# Reading a minibinder's interface with a dehydratase

The binder covers a patch of β-strands on an Aerococcaceae dehydratase, reaching a helix on one side and a loop on the other.

Target: MNNKIFRLEDLKIGDKIDCGSYQISREEIIDFAQKYDPQFYHINEDKAKKYQFKDLITSGWHTASIAMGLVVRSFNIEHGMIGAMVNLSWPNPTRPDDILYVKTEILDIKPSKSKPYQAVVEVNWIVKNQKDDILLKTNSTILMFYENPTNHSKNP

Starting 90-residue minibinder: MEKTLRKMEKLLPLLDDAARETARKGIQVNGSFDLRSAAKDFVDAARAGRPTRELLKEFRREARAYIKEVEEQGIDTPEMRKLIKLMKKI

A model of the two together, with the target as the first chain:
């Protein structure tokens, strides 16, 4: 288990974290979708094979949930991360037995003038499979917290 | 160079095999995204006849980081051993 703890004070624009990988199984796809996204092409293999994807595919929300897990375990921020807004795109479907390789990047850090212990952090994720297909791109706005507010406004 | 290309081509499926193995065990190994990308970039450049020296240096940096992560986590599994053995020969 990676126990690296990151402080907001030590993060820089352009910092990147390679969050490793995860393999999704056919059973997981169905289990998640029956509960959270029961589109027929996520749960019914026979109908999915006849539809445009030619096989069962993973809910986009499931792909995002897997990526979240890898990111949170790799990018453990002291004092937490609170999601405020996310933009997602799914350029290609996630298929059974895909290996999901995940990387994240800090794009911006904006300390709050009205809430001195807080910053708004913009973060990207990229998820690719073993064939180099991009499965998910995100751009997220995350609230993060300083230990000491007097140091966070140094950056011109 | 031709030997390095053949080893790198073998590496990509071994990396995917190790990723499957660790995923089945609930183990997360950071660094696999960049390692895979570095290996693929080398293979693509070598096949195209483009320069590979800097790409090999990048691969070696990523491989060292990945091996360190595996060792720090104490991961000792059959597919991981195959992957690391090949990486050390490159």
């Amino acid at each position: 288990m990676n126990n690296k703890i990151f402080r907001l004070e030590d993060l820089k624009i352009g910092d990147k974290i390679d969050c490793g990988s995860y393999q999704i199984s056919r059973e997981e796809i169905i289990d998640f979708a029956q509960k959270y996204d029961p589109q027929f092409y996520h749960i019914n293999e026979d109908k999915a094979k006849k539809y445009q994807f030619k096989d069962l595919i993973t809910s986009g929300w499931h792909t995002a949930s897997i990526a979240m897990g890898l990111v949170v375990r790799s990018f453990n921020i002291e004092h937490g991360m609170i999601g405020a807004m996310v933009n997602l795109s799914w350029p290609n479907p996630t298929r059974p037995d895909d290996i999901l390789y995940v990387k994240t990047e800090i794009l911006d850090i904006k300390p709050s003038k009205s809430k001195p212990y807080q910053a708004v952090v913009e973060v990207n994720w990229i998820v690719k499979n073993q064939k180099d297909d991009i499965l998910l791109k995100t751009n997220s706005t995350i609230l993060m917290f300083y230990e000491n507010p007097t140091n966070h406004s140094k950056n011109p | 160079m031709e030997k390095t290309l053949r080893k790198m081509e073998k590496l990509l499926p071994l990396l995917d095999d190790a990723a499957r193995e660790t995923a089945r065990k609930g183990i997360q190994v950071n660094g696999s995204f960049d390692l895979r990308s570095a290996a693929k970039d080398f293979v693509d450049a070598a096949r195209a006849g483009r320069p590979t020296r800097e790409l090999l240096k990048e691969f070696r940096r990523e491989a060292r980081a990945y091996i360190k992560e595996v060792e720090e986590q104490g991961i000792d599994t059959p597919e991981m051993r195959k992957l690391i053995k090949l990486m050390k020969k490159i």

All structures and binding effects here come from computation, not experiment. Mutations are always in the binder, and each variant is compared with the baseline, the best design so far.

## The connecting loop and its flanks

What follows from serine in place of Gly31 and tyrosine in place of Ser32? Both original backbones hydrogen-bond to target Asp18, and Ser32 packs against target Tyr101.

The variant is far inferior by the score, with no reliable pose. Added bulk may crowd this close backbone approach.

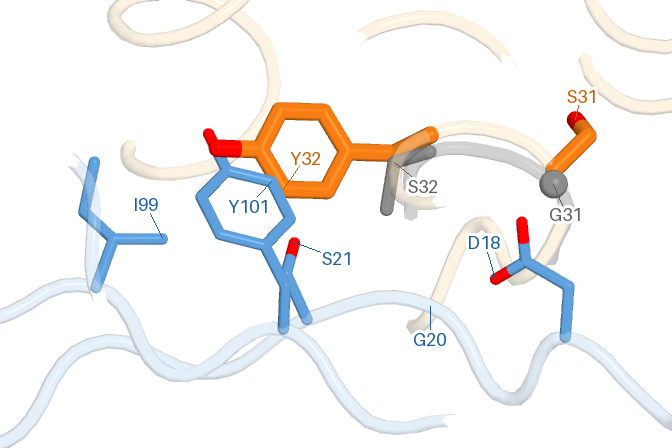
Ser31 and Tyr32 overlaid on the baseline pose near target Asp18 and Tyr101, with old side chains gray, new ones orange and target residues blue. Only one of the repeated predictions is pictured each time, with dashes for its possible hydrogen bonds; only those that persist from model to model count as bonds in the text.

What about threonine in place of both Ala23, which rests on target Tyr22 and Gln23, and Ser32?

The score rates this far superior, making it the baseline. Thr23 adds a hydrogen bond to target Gln23's backbone, Thr32 keeps serine's contacts, and binder Ser37 now bonds to target Lys128. Threonine plausibly supplies a hydroxyl and packing surface with little bulk, though either mutation could be responsible.

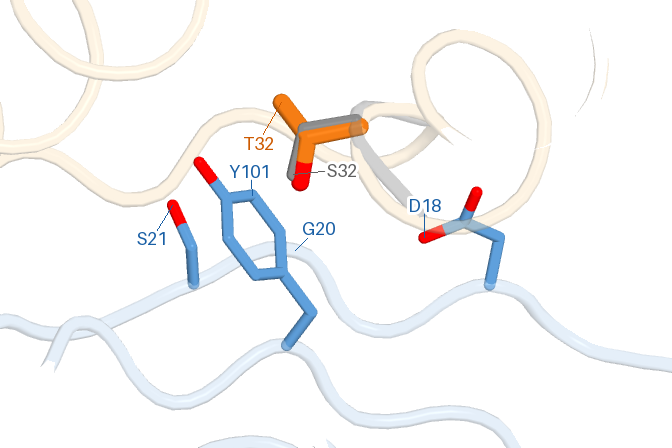
Thr32 beside target Asp18, Ser21 and Tyr101.

How does the binder fare with asparagine in place of Gln28, arginine in place of Asn30 and tyrosine in place of Thr32? Gln28 hydrogen-bonds to target Arg73, Ser74 and the backbones of Cys19 and Leu70; Asn30 also bonds to Ser74.

It scores as far inferior, and its placement becomes uncertain. The shorter Asn28 may not span glutamine's partners.

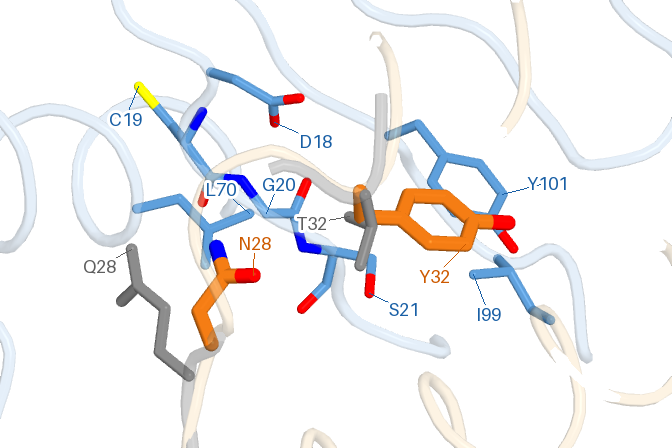
Asn28 and Tyr32 overlaid near target Cys19, Leu70 and Tyr101.

What happens with tyrosine in place of both Gly31 and Thr32, and asparagine in place of Asp34? All three original backbones bond to target Asp18, and Asp34 forms a salt bridge with target Lys103.

The result is far inferior, with no dependable pose. Two rings may obstruct the backbone bonds, and neutral asparagine cannot form the bridge.

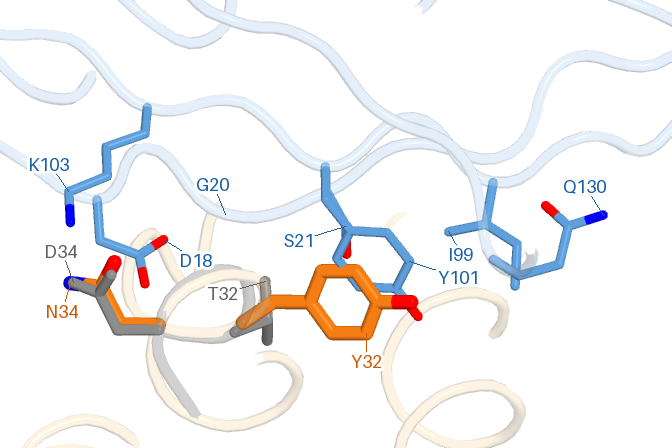
Asn34 and Tyr32 overlaid near target Asp18, Tyr101 and Lys103.

## The second helix

Consider valine in place of Gly31, alanine in place of Asp34, and arginine in place of both Ser37 and Lys40. The latter two meet target Lys128 and Asp132, respectively. What results?

By the score, this is far inferior, and no convincing pose emerges. Crowding at 31, the missing Asp34 charge and repulsion between Arg37 and target Lys128 could all contribute.

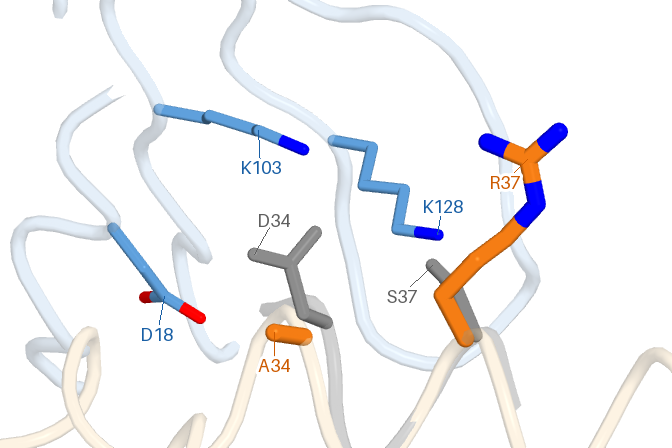
Ala34 and Arg37 overlaid near target Asp18, Lys103 and Lys128.

What of histidine in place of Arg36, valine in place of Tyr66 and alanine in place of Leu86? Only Arg36 steadily touches the target, contacting Tyr101 and Gln130 and forming a salt bridge with Asp132.

This variant is superior and becomes the baseline. His36 gives up the bridge, keeps the other contacts and hydrogen-bonds to target Lys128. A compact polar ring may fit better, although the two mutations outside the interface could also matter.

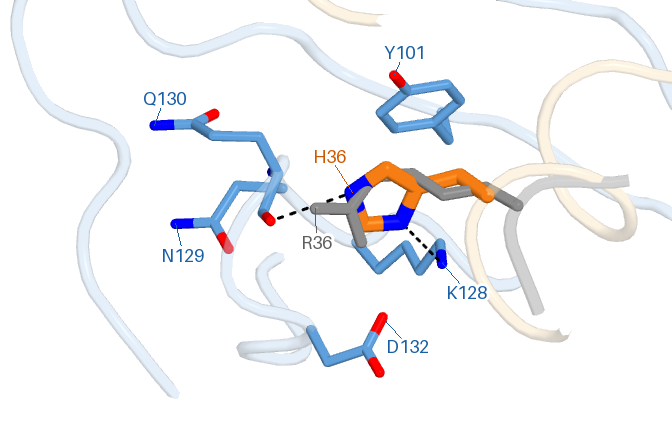
His36 among target Tyr101, Lys128 and Gln130.

Does anything change with tyrosine in place of Thr32, against target Tyr101, and arginine in place of Lys40, against target Lys131 and Asp132?

The score puts it down as inferior. Tyr32 adds packing on target Gly20 and Ser21, but binder Gly31 loses its bonding to target Asp18, and Arg40 only grazes its partners. The tyrosine can evidently be accommodated, perhaps by displacing the loop.

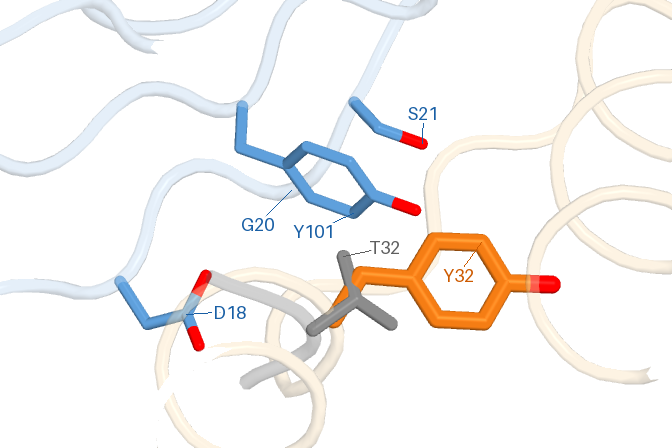
Tyr32 beside target Asp18, Gly20, Ser21 and Tyr101.

## The first helix and the loop

What comes of tryptophan in place of both Leu15 and Gln28, histidine in place of Thr23 and leucine in place of His36? Leu15 brushes target Tyr101, while the others make hydrogen bonds, including those to target Ser74, Gln23 and Lys128.

The variant is far inferior and lacks a trustworthy pose. Disturbing several polar anchors while adding bulk probably spoils the fit.

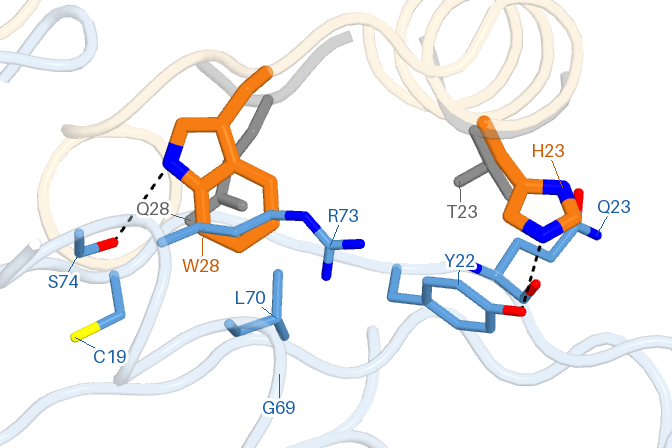
Trp28 and His23 near target Gln23, Leu70 and Arg73.

And methionine in place of Asn30, which bonds to target Ser74, with isoleucine in place of Gly31, which bonds to target Asp18?

This scores as far inferior, leaving the binding arrangement unresolved. Methionine lacks the bonding amide, and isoleucine may resist a loop shape that glycine allows.

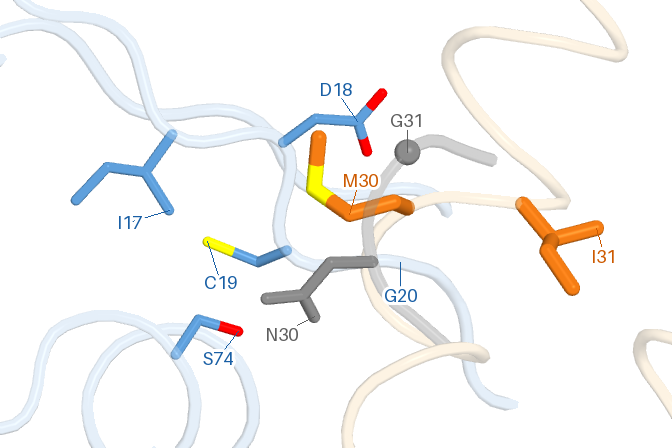
Met30 and Ile31 overlaid near target Asp18, Cys19 and Ser74.

How about arginine in place of Lys7, valine in place of Ala19, and lysine in place of both Pro13 and Asp44? Only Ala19 has a steady contact, with target Ile99.

The variant proves superior by the score and takes over as baseline. Val19 packs on target Ser21 and Tyr22 as well as Ile99, and binder Thr32 now bonds to Ser21. Valine may fill spare space, but the other mutations, still without steady contacts, could help through helix stability or charge.

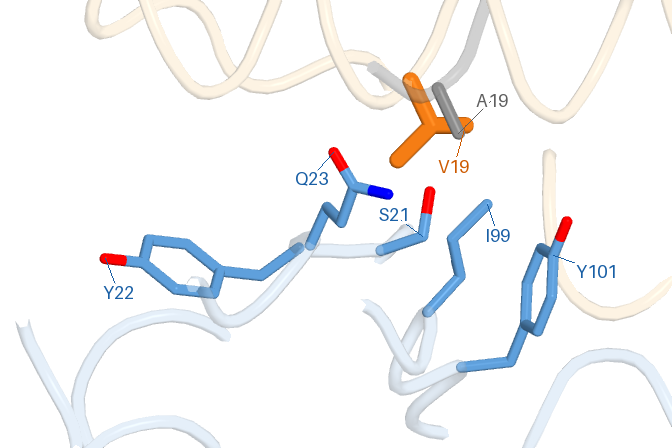
Val19 against target Ser21, Tyr22 and Ile99.

## Across the strand face

What if alanine returns in place of Val19, with tyrosine in place of both Thr32 and His36? These residues respectively pack on target Ser21, Tyr22 and Ile99, bond to Ser21, and bond to Lys128.

The outcome is far inferior. Ala19 retains only target Ile99, and the Ser21 and Lys128 bonds at 32 and 36 disappear. Tyr36 bonds to the backbones of target Asn129, Gln130 and Asp132, apparently without compensating.

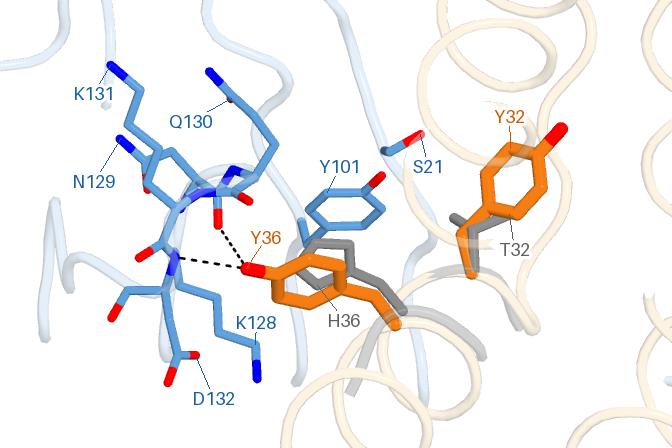
Tyr36 and Tyr32 near target Ser21, Tyr101 and Gln130.

Where does the score go with tryptophan in place of Asp34, glutamate in place of Lys40 and glutamine in place of Glu72? Asp34 pairs with target Lys103, Lys40 rests on target Asp132, and Glu72 has no steady partner.

It marks the variant as inferior. Trp34 packs on target Lys16, Asp18 and Lys103, while Glu40 and Gln72 scarcely reach the target. Losing the salt bridge and putting an acid near Asp132 may outweigh the new packing.

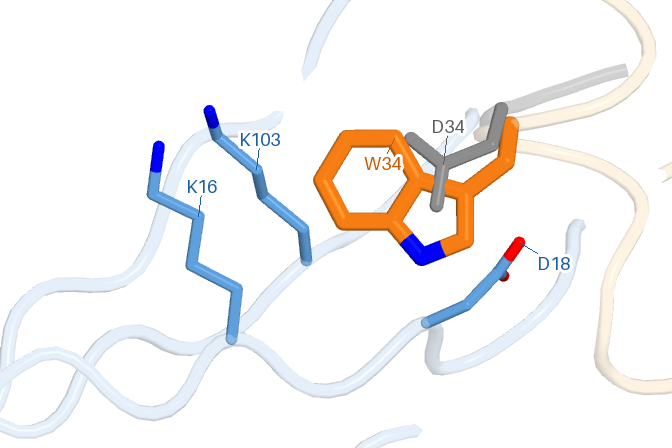
Trp34 beside target Lys16, Asp18 and Lys103.

What is the effect of alanine in place of Thr23, bonded to target Gln23, and histidine in place of Gln28, bonded to target Cys19, Leu70, Arg73 and Ser74?

The pair is far inferior. Ala23 only skims Gln23, and His28 packs on Leu70 and Arg73 but bonds only to Ser74. The missing hydrogen bonds are a likely cause.

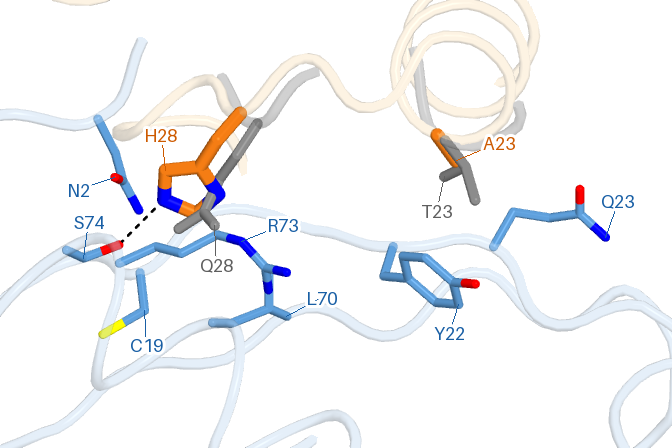
His28 and Ala23 near target Gln23, Arg73 and Ser74.

Take threonine in place of Leu15, alanine in place of Arg20, isoleucine in place of Thr32 and aspartate in place of Glu72. Leu15 and Thr32 touch target Tyr101, and Arg20 touches target Gln23. How does this compare?

It is far inferior, with no credible pose. The shorter residues at 15 and 20 probably sacrifice packing, and Ile32 has no hydroxyl to offer target Ser21.

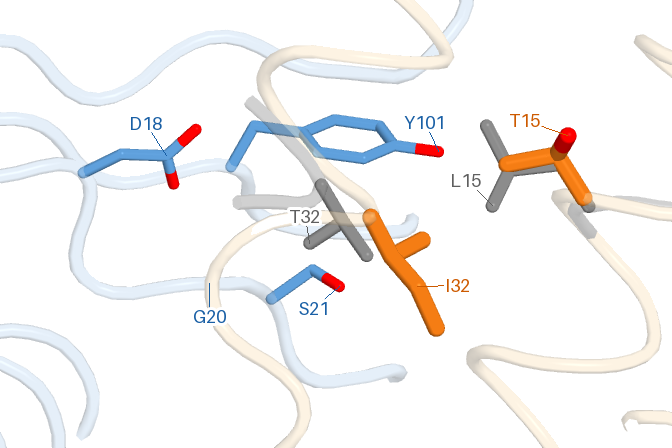
Ile32 and Thr15 overlaid near target Ser21 and Tyr101.

What about histidine in place of Phe33, which lies on target Tyr101, Val102, Lys103 and Lys128, and tyrosine in place of Lys40, beside target Asp132?

The score judges it inferior. His33 keeps the same partners and Tyr40 gains a bond to target Lys131's backbone, so the contacts explain little. A more polar ring may suit the site less, and binder Asp41 now approaches the like-charged Asp132.

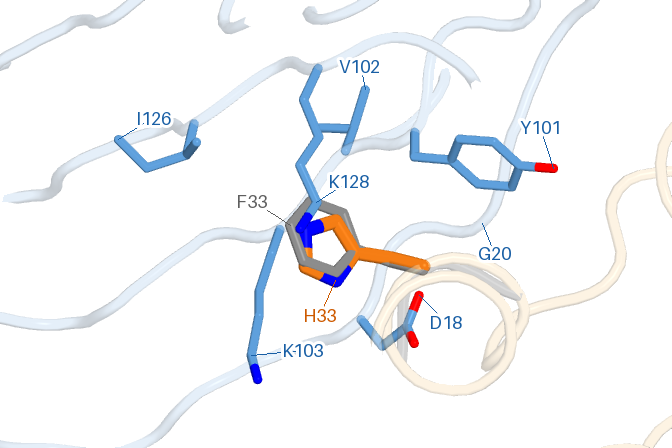
His33 against target Tyr101, Val102, Lys103 and Lys128.

What follows from isoleucine in place of Phe33, glutamate in place of Asp34, lysine in place of Glu69 and glutamine in place of Glu72? The first two both contact target Lys103 and Asp18; Glu69 just reaches target Met1.

Far inferior by the score, the variant has no well-defined pose. Losing the flat ring and lengthening the neighboring acid may disrupt the helix's seating.

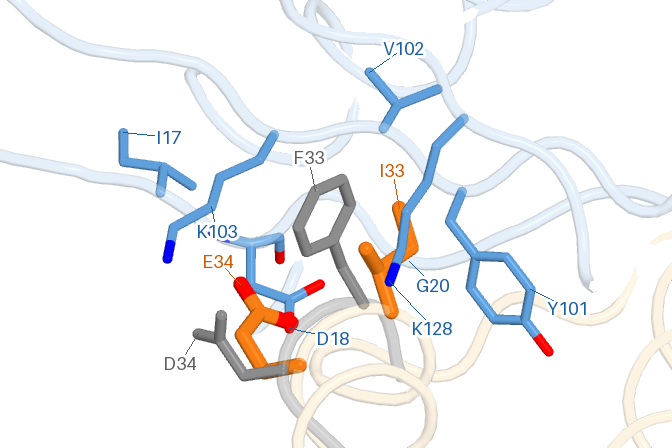
Ile33 and Glu34 overlaid near target Asp18, Tyr101 and Lys103.

## Around the loop

How do alanine in place of Thr23, proline in place of Asn30 and tyrosine in place of Thr32 fare? The originals hydrogen-bond to target Gln23, Ser74 and Ser21, respectively.

They are far inferior together, and the pose is uncertain. Those bonds are probably lost, and proline may distort the loop.

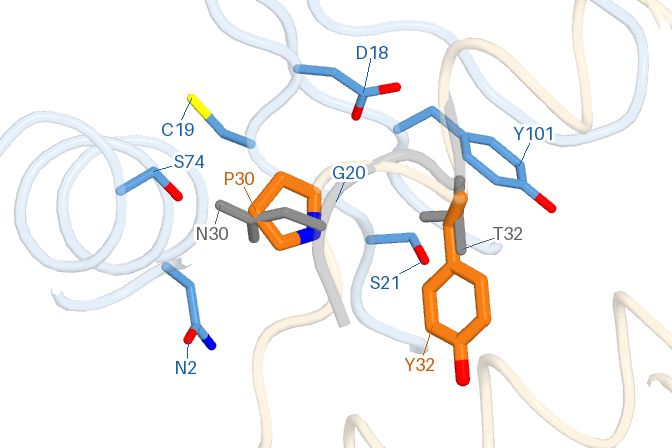
Tyr32 and Pro30 overlaid near target Asp18, Ser21 and Ser74.

What happens with isoleucine in place of Val29, which grazes target Gly20 and Ser21, and aspartate in place of the noncontacting Glu72?

The two designs are about level by the score, so the baseline stands. Contacts are unchanged, as might be expected of conservative mutations at marginal positions.

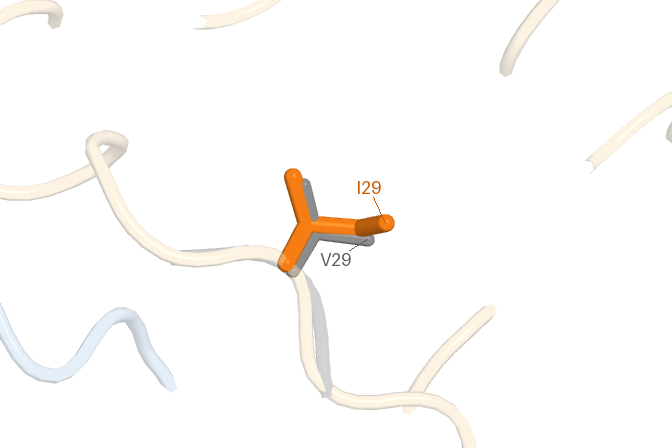
Ile29, with no target residue close enough to draw.

## What the target favors

The best design, far superior to the start by the score, carries Arg7, Lys13, Val19, Thr23, Thr32, His36, Lys44, Val66 and Ala86: MEKTLRRMEKLLKLLDDAVRETTRKGIQVNGTFDLHSAAKDFVKAARAGRPTRELLKEFRREARAVIKEVEEQGIDTPEMRKLIKAMKKI

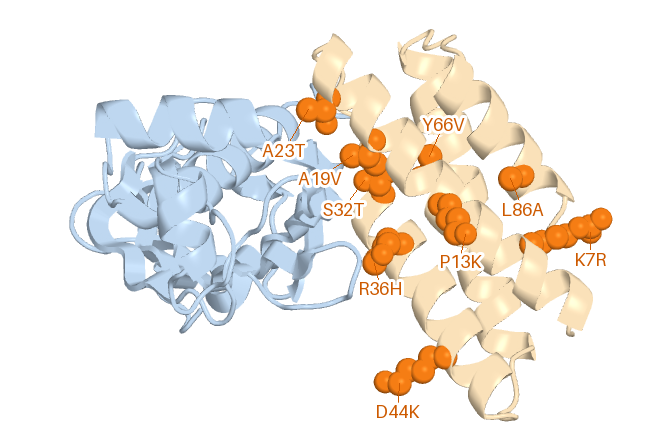
The final complex, with the target pale blue, the binder pale orange and changed side chains as orange spheres.

The predictions favor binder Gln28 and Asn30 as polar anchors at the target helix, and close backbone bonding from binder residues 31–34 to target Asp18. They favor compact side chains over the strands: hydrophobic valine at 19 and hydroxyl-bearing threonine at 23 and 32. Phe33 supplies a nonpolar ring, Asp34 pairs with target Lys103, His36 and Ser37 bond to target Lys128, and Lys40 sits beside target Asp132.

They disfavor replacing Gly31, putting tyrosine at 32, or trading polar anchors for bulk. Because mutations came in groups, these preferences are inferences, but predicted binding generally benefits from modest additions that preserve the central hydrogen bonds.